Biochemist: The target is a SnoaL-like domain-containing protein from Pseudomonadota: MRGLCYEKLFDNIDRKRMEDFLSFLTEDIKLSIANNPAASGKEEVRTIVGAFWQTINGLKHHIHHVIESDDYVVFESLVTYTRLDQKEVSVPCATIIKLRHELISEWRIYVDASPVFSAA

The starting design is a 94-residue minibinder: NPYEEEARSLKNMIRVVLETLQKIAANPAVSPRVKALAASMLENILQHHVERLEEVRREAGDDNEEVRRIYNEGMRLYREAMRIIEEIRRAARQ

Where do they meet?

Structural biologist: The binder's first two helices cover the target's helical stretch from E44 to T55, loops around P37 and L84, and the tail around F117. All structures and binding outcomes here are predictions from modelled complexes, not measurements.

Biochemist: The first trial is L37M+M41K+N44L, in binder helix 2. L37 rests on the target's P37 and I48, M41 on A51 and F52, and N44 has no regular partner. What happens?

Structural biologist: It is predicted to bind far more weakly, with no reliable pose. A charged lysine facing that hydrophobic patch is a plausible cause, though the replacements aren't separated.

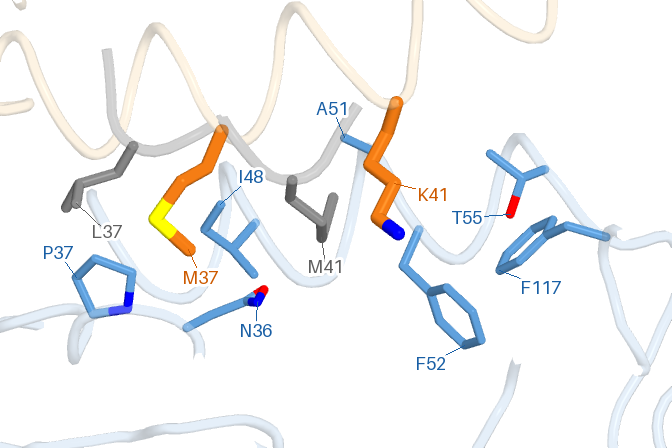
L37M and M41K near the target's P37, I48, A51 and F52, with old side chains gray, new ones orange and target residues blue. Throughout, dashed lines are the polar contacts of just the one model drawn; the text follows the consensus of the predictions, so the two can differ.

Biochemist: What about A25E+S40G+H48N? None of those residues steadily touches the target.

Structural biologist: The modelled interaction gets stronger, making this the current lead. N48 grazes the target's F117 and A119, E25 and G40 make no lasting contact, and binder M41 loses F52. These contacts don't explain the gain.

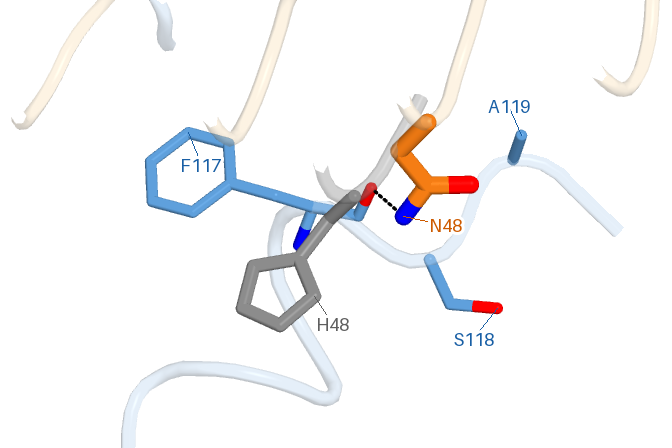
H48N beside the target's F117, S118 and A119.

Biochemist: Then R33K+L37N, in helix 2? R33 forms a salt bridge with the target's E44 and hydrogen-bonds to A38's backbone, while L37 lies against N36 and I48.

Structural biologist: Predicted binding is weaker. K33 holds neither partner; N37 leaves I48, touching P37 and hydrogen-bonding to its backbone. Arginine's reach, leucine's hydrophobic surface or both may be missed.

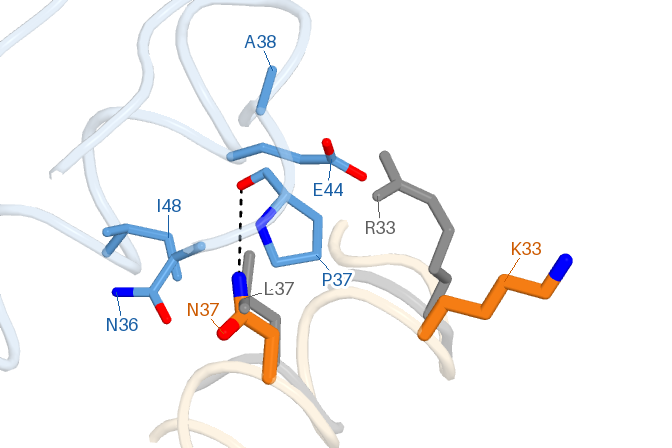
R33K and L37N with the target's P37, A38, E44 and I48.

Biochemist: And T20I alone? That helix 1 threonine sits against the target's A51.

Structural biologist: The modelled interaction gets much weaker. I20 touches A51 and Q54, but binder M13 loses T55 and V16 loses Q54. The larger side chain probably nudges helix 1 out of place.

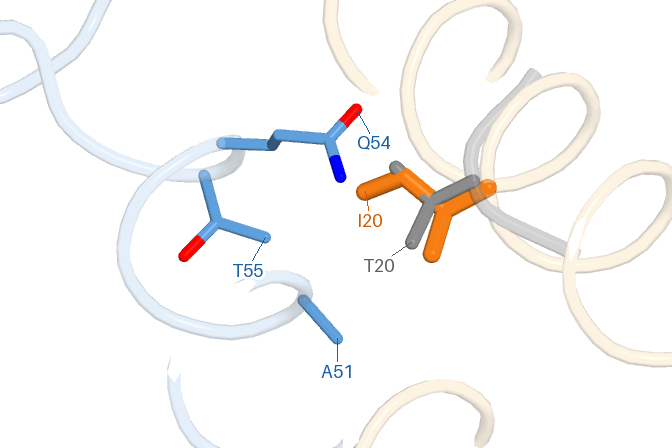
T20I with the target's A51, Q54 and T55.

Biochemist: How does N12H+V30Y+N48Y fare? N12 skims the target's L84, V30 in the binder's loop meets T47, and N48 brushes F117 and A119.

Structural biologist: It is predicted to bind much more weakly and has no dependable pose. Either tyrosine could crowd the interface, but I can't single one out.

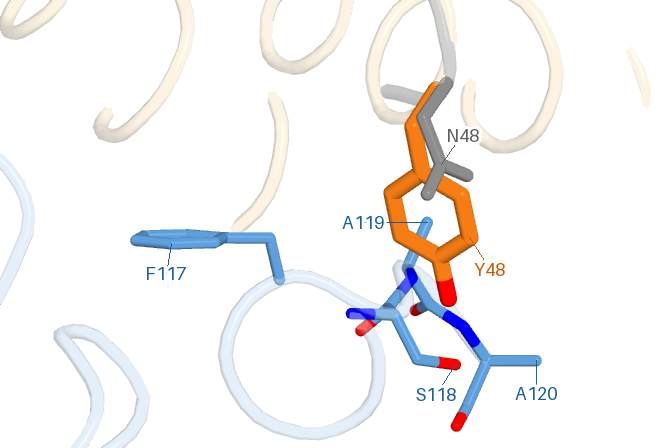
N48Y, laid onto the earlier design's pose, near the target's F117 and A119.

Biochemist: Next is S9G+N27Q. S9 in helix 1 lightly touches the target's D85, and loop residue N27 just reaches T47.

Structural biologist: Modelled binding becomes far weaker. Both contacts go, along with binder S31's hydrogen bond to E44 and the packing of M13 on T55 and V16 on Q54. Glycine may loosen helix 1, or glutamine may shift the loop.

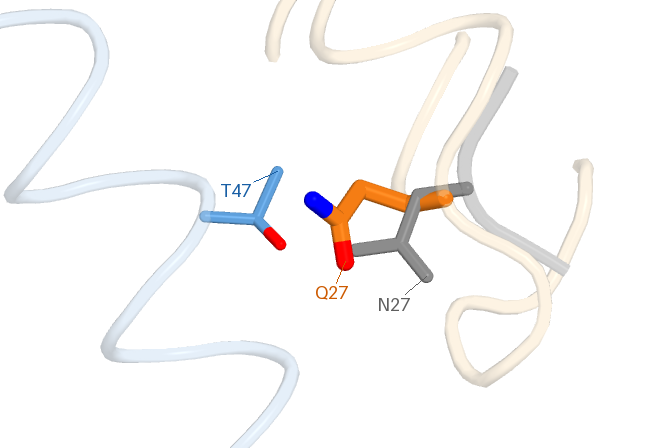
N27Q beside the target's T47.

Biochemist: What of A38L+H49L+R52M, along helix 2? A38 grazes the target's I48, while H49 and R52 lean on A119.

Structural biologist: The modelled interaction is far weaker, and no trustworthy pose emerges. Leucine might be too big at 38, though any of these replacements could contribute.

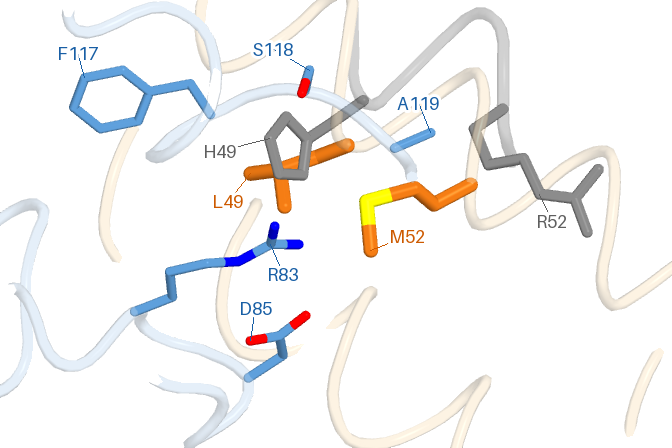
H49L and R52M near the target's F117, S118 and A119.

Biochemist: And V30L by itself, where valine meets the target's T47?

Structural biologist: It is predicted to bind more weakly. L30 keeps T47, and the binder gains packing on F52 and F117, but I24 loses T47, V34 loses I48 and S31 loses its hydrogen bond to E44. Leucine's shape seems to reseat the binder unfavorably.

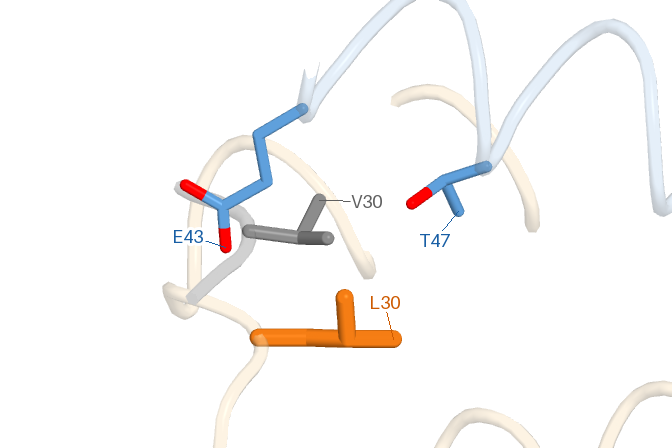
V30L with the target's E43 and T47.

Biochemist: Now A38E+I45Q+N48A. A38 is just touching the target's I48, I45 lies on T55 and F117, and N48 skims F117 and A119.

Structural biologist: Predicted binding gets much weaker. E38 meets A51, Q45 keeps isoleucine's partners and A48 brushes the tail, while binder L37 loses I48 and helix 1 contacts shift. Placing polar groups against largely nonpolar surface is probably costly.

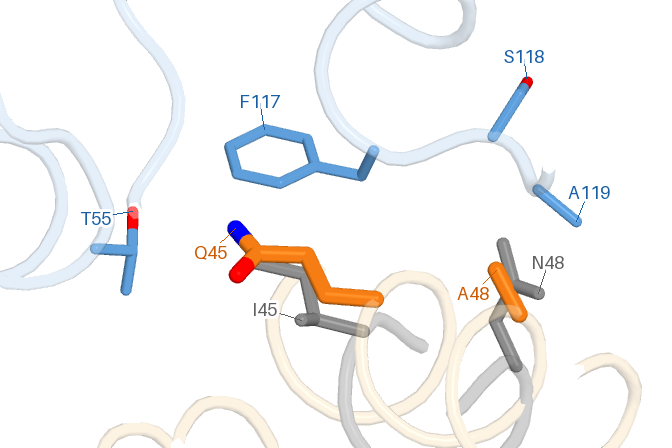
I45Q and N48A with the target's T55, F117, S118 and A119.

Biochemist: What does H49L do alone? The histidine rests on the target's A119.

Structural biologist: This design is predicted to bind more tightly and becomes the current lead. L49 settles against F117, whose ring likely suits a hydrophobic partner. Binder S9 and M13 gain D85, and M41 gains N36, although helix 1 gives up contacts with T47, Q54 and T55. So H49L alone is unlikely to explain the earlier A38L+H49L+R52M result.

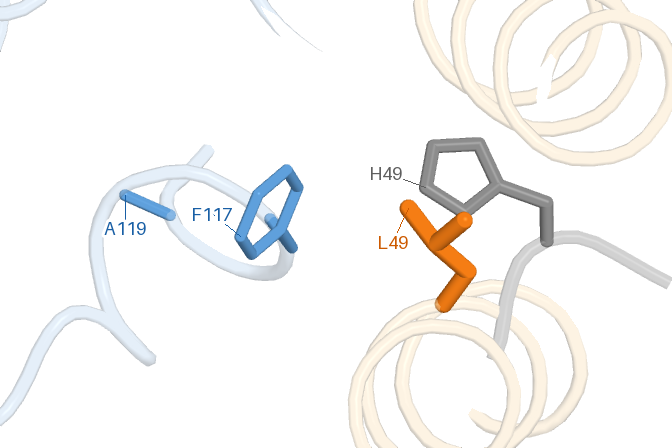
H49L with the target's F117 and A119.

Biochemist: Then A29G+M41G+E65P? M41 nestles among the target's N36, I48, A51 and F52. Loop residue A29 and helix 3's E65 have no steady contacts.

Structural biologist: The modelled interaction gets far weaker. G41 only grazes N36, and G29 and P65 remain unengaged. Removing methionine probably leaves a hydrophobic gap, though glycine and proline could also unsettle the fold.

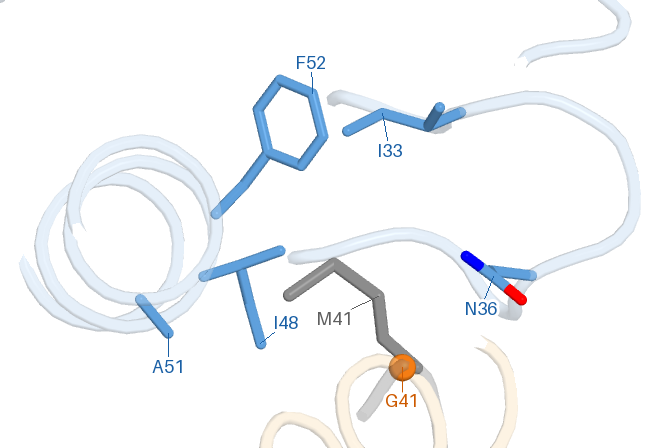
M41G with the target's N36, I48, A51 and F52.

Biochemist: How about E6M+V17T+L37H? In helix 1, E6 brushes the target's A120 and V17 brushes T55; L37 sits on P37.

Structural biologist: Much weaker binding is predicted. M6 loses contact, T17 skims Q54, and H37 touches N36, P37 and I48, while binder N44 loses its hydrogen bond to N36. The polar ring may fit poorly despite its added contacts, but it isn't isolated.

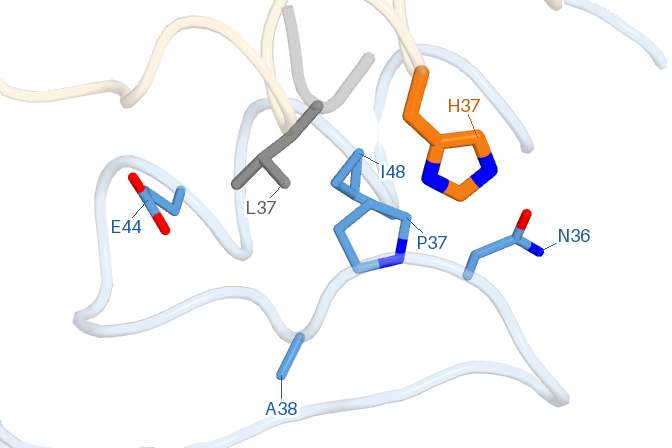
L37H with the target's N36, P37 and I48.

Biochemist: And E6D+I24K+L49F? E6 just reaches the target's A120, I24 in helix 1 grazes A51, and L49 lies on F117.

Structural biologist: It is predicted to bind far more weakly. D6 has no partner, K24 lies across T47 and A51, F49 keeps F117, and binder S9 loses its hydrogen bond to D85. Lysine without an acidic partner is one possible cause.

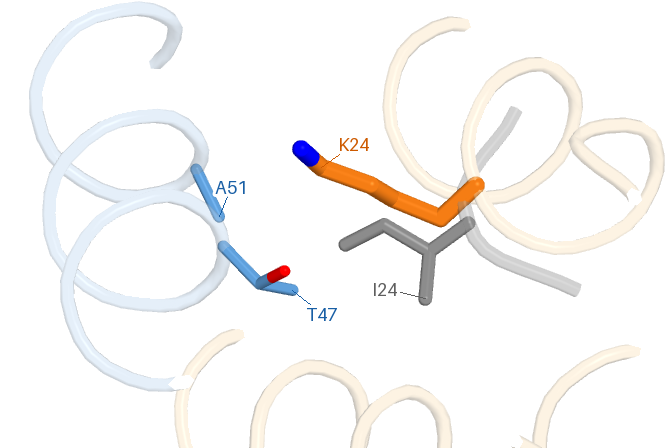
I24K beside the target's T47 and A51.

Biochemist: Next, E6K+A38S. E6 lightly touches the target's A120, and A38 skims T47 and I48.

Structural biologist: The modelled interaction gets weaker. K6 meets A119, S38 keeps alanine's light contacts, and binder L10 and N48 gain contacts with the tail, but I45 loses T55. The contacts offer no clear explanation.

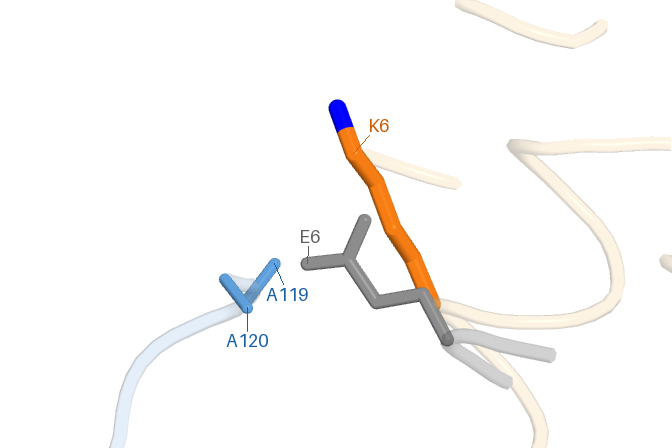
E6K near the target's A119 and A120.

Biochemist: What about V34F? This helix 2 valine sits against the target's E44 and T47.

Structural biologist: Predicted binding is far weaker, without a credible pose. There is probably no room for a ring so close to the target's helix.

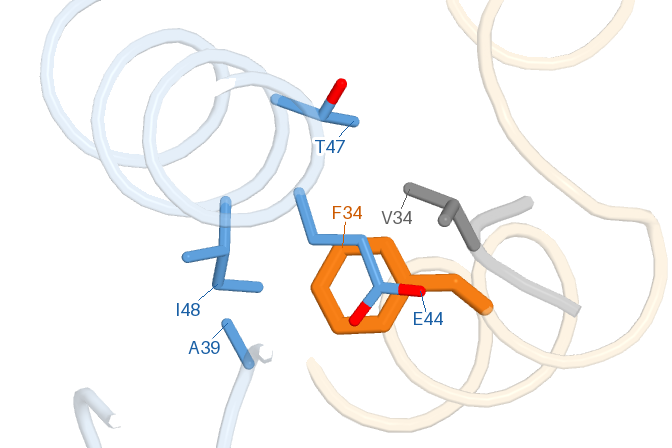
V34F with the target's E44, T47 and I48.

Biochemist: And V30I+V34A? V30 now only brushes the target's T47, while V34 rests on E44 and T47.

Structural biologist: The pair is predicted to bind more tightly, giving us the current lead. I30 presses against T47, A34 keeps both partners, and binder R33 and L37 gain packing on E44. Alanine may let the helices approach while isoleucine fills space nearby, but neither is tested alone.

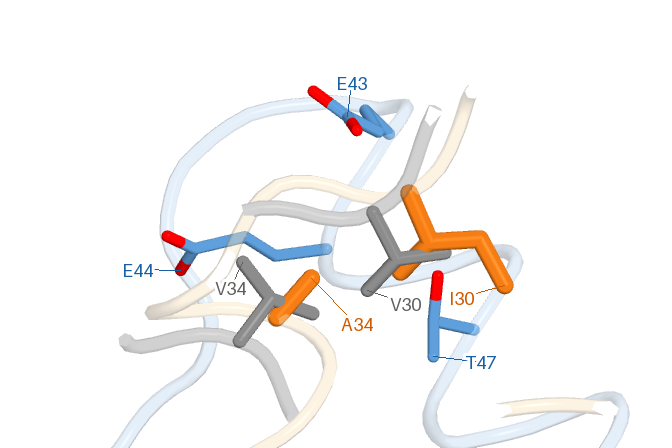
V30I and V34A with the target's E43, E44 and T47.

Biochemist: Then M13W, in helix 1? The methionine touches the target's L84 and D85.

Structural biologist: Predicted binding is about the same, so the current lead stays. W13 contacts R83, L84 and F117 and hydrogen-bonds to T55's backbone, while binder S9 loses its bond to D85. The gains and losses may cancel.

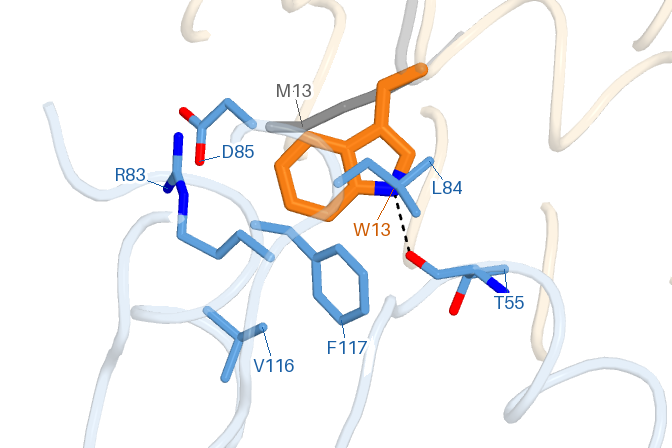
M13W with the target's T55, R83, L84, D85 and F117.

Biochemist: How does S9R+A34Y do? S9 hydrogen-bonds to the target's D85, and A34 sits against E44 and T47.

Structural biologist: The modelled interaction gets much weaker, with no reliable pose. Tyrosine probably crowds position 34, echoing phenylalanine, although arginine may contribute.

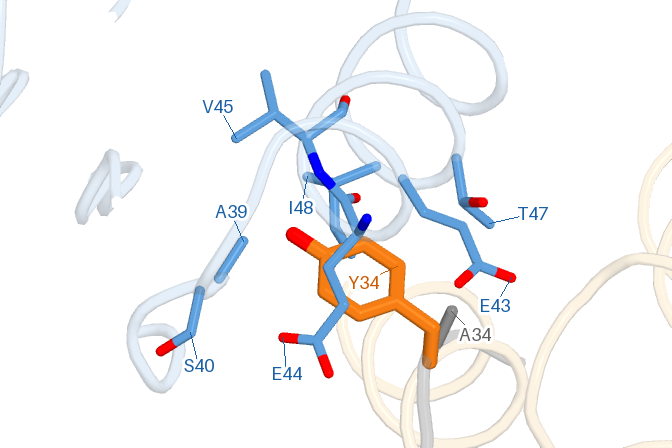
A34Y, laid onto the earlier design's pose, near the target's E44, T47 and I48.

Biochemist: Which design comes out best overall?

Structural biologist: The one carrying A25E+V30I+V34A+S40G+H48N+H49L. It has a confidently modelled interface and is predicted to bind far more tightly than the start: NPYEEEARSLKNMIRVVLETLQKIEANPAISPRAKALAAGMLENILQNLVERLEEVRREAGDDNEEVRRIYNEGMRLYREAMRIIEEIRRAARQ

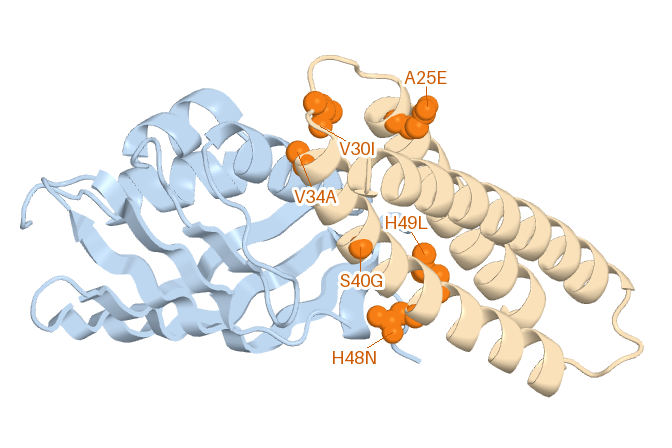
The final complex, with the target pale blue, the binder pale orange and side chains that differ from the start as orange spheres.

Biochemist: So what does this target want from a binder?

Structural biologist: The predictions favor a hydrophobic face along binder helix 2: L37 against the target's P37 and I48, M41 against I48, A51 and F52, I45 against T55 and F117, and L49 on F117. They favor a small residue at 34, paired with isoleucine at 30, over the target's E44 and T47.

Polar links surround that face, from binder R33 to E44, N44 to N36 and S9 to D85. In helix 1, M13 and V16 cover the target's L84, with room for tryptophan at 13, while threonine suits position 20 better than isoleucine.

Avoid aromatic rings at 34 and leucine at 30. Polar or charged replacements at 24, 37, 41 and 45 also look unfavorable, though that evidence comes only from combined replacements.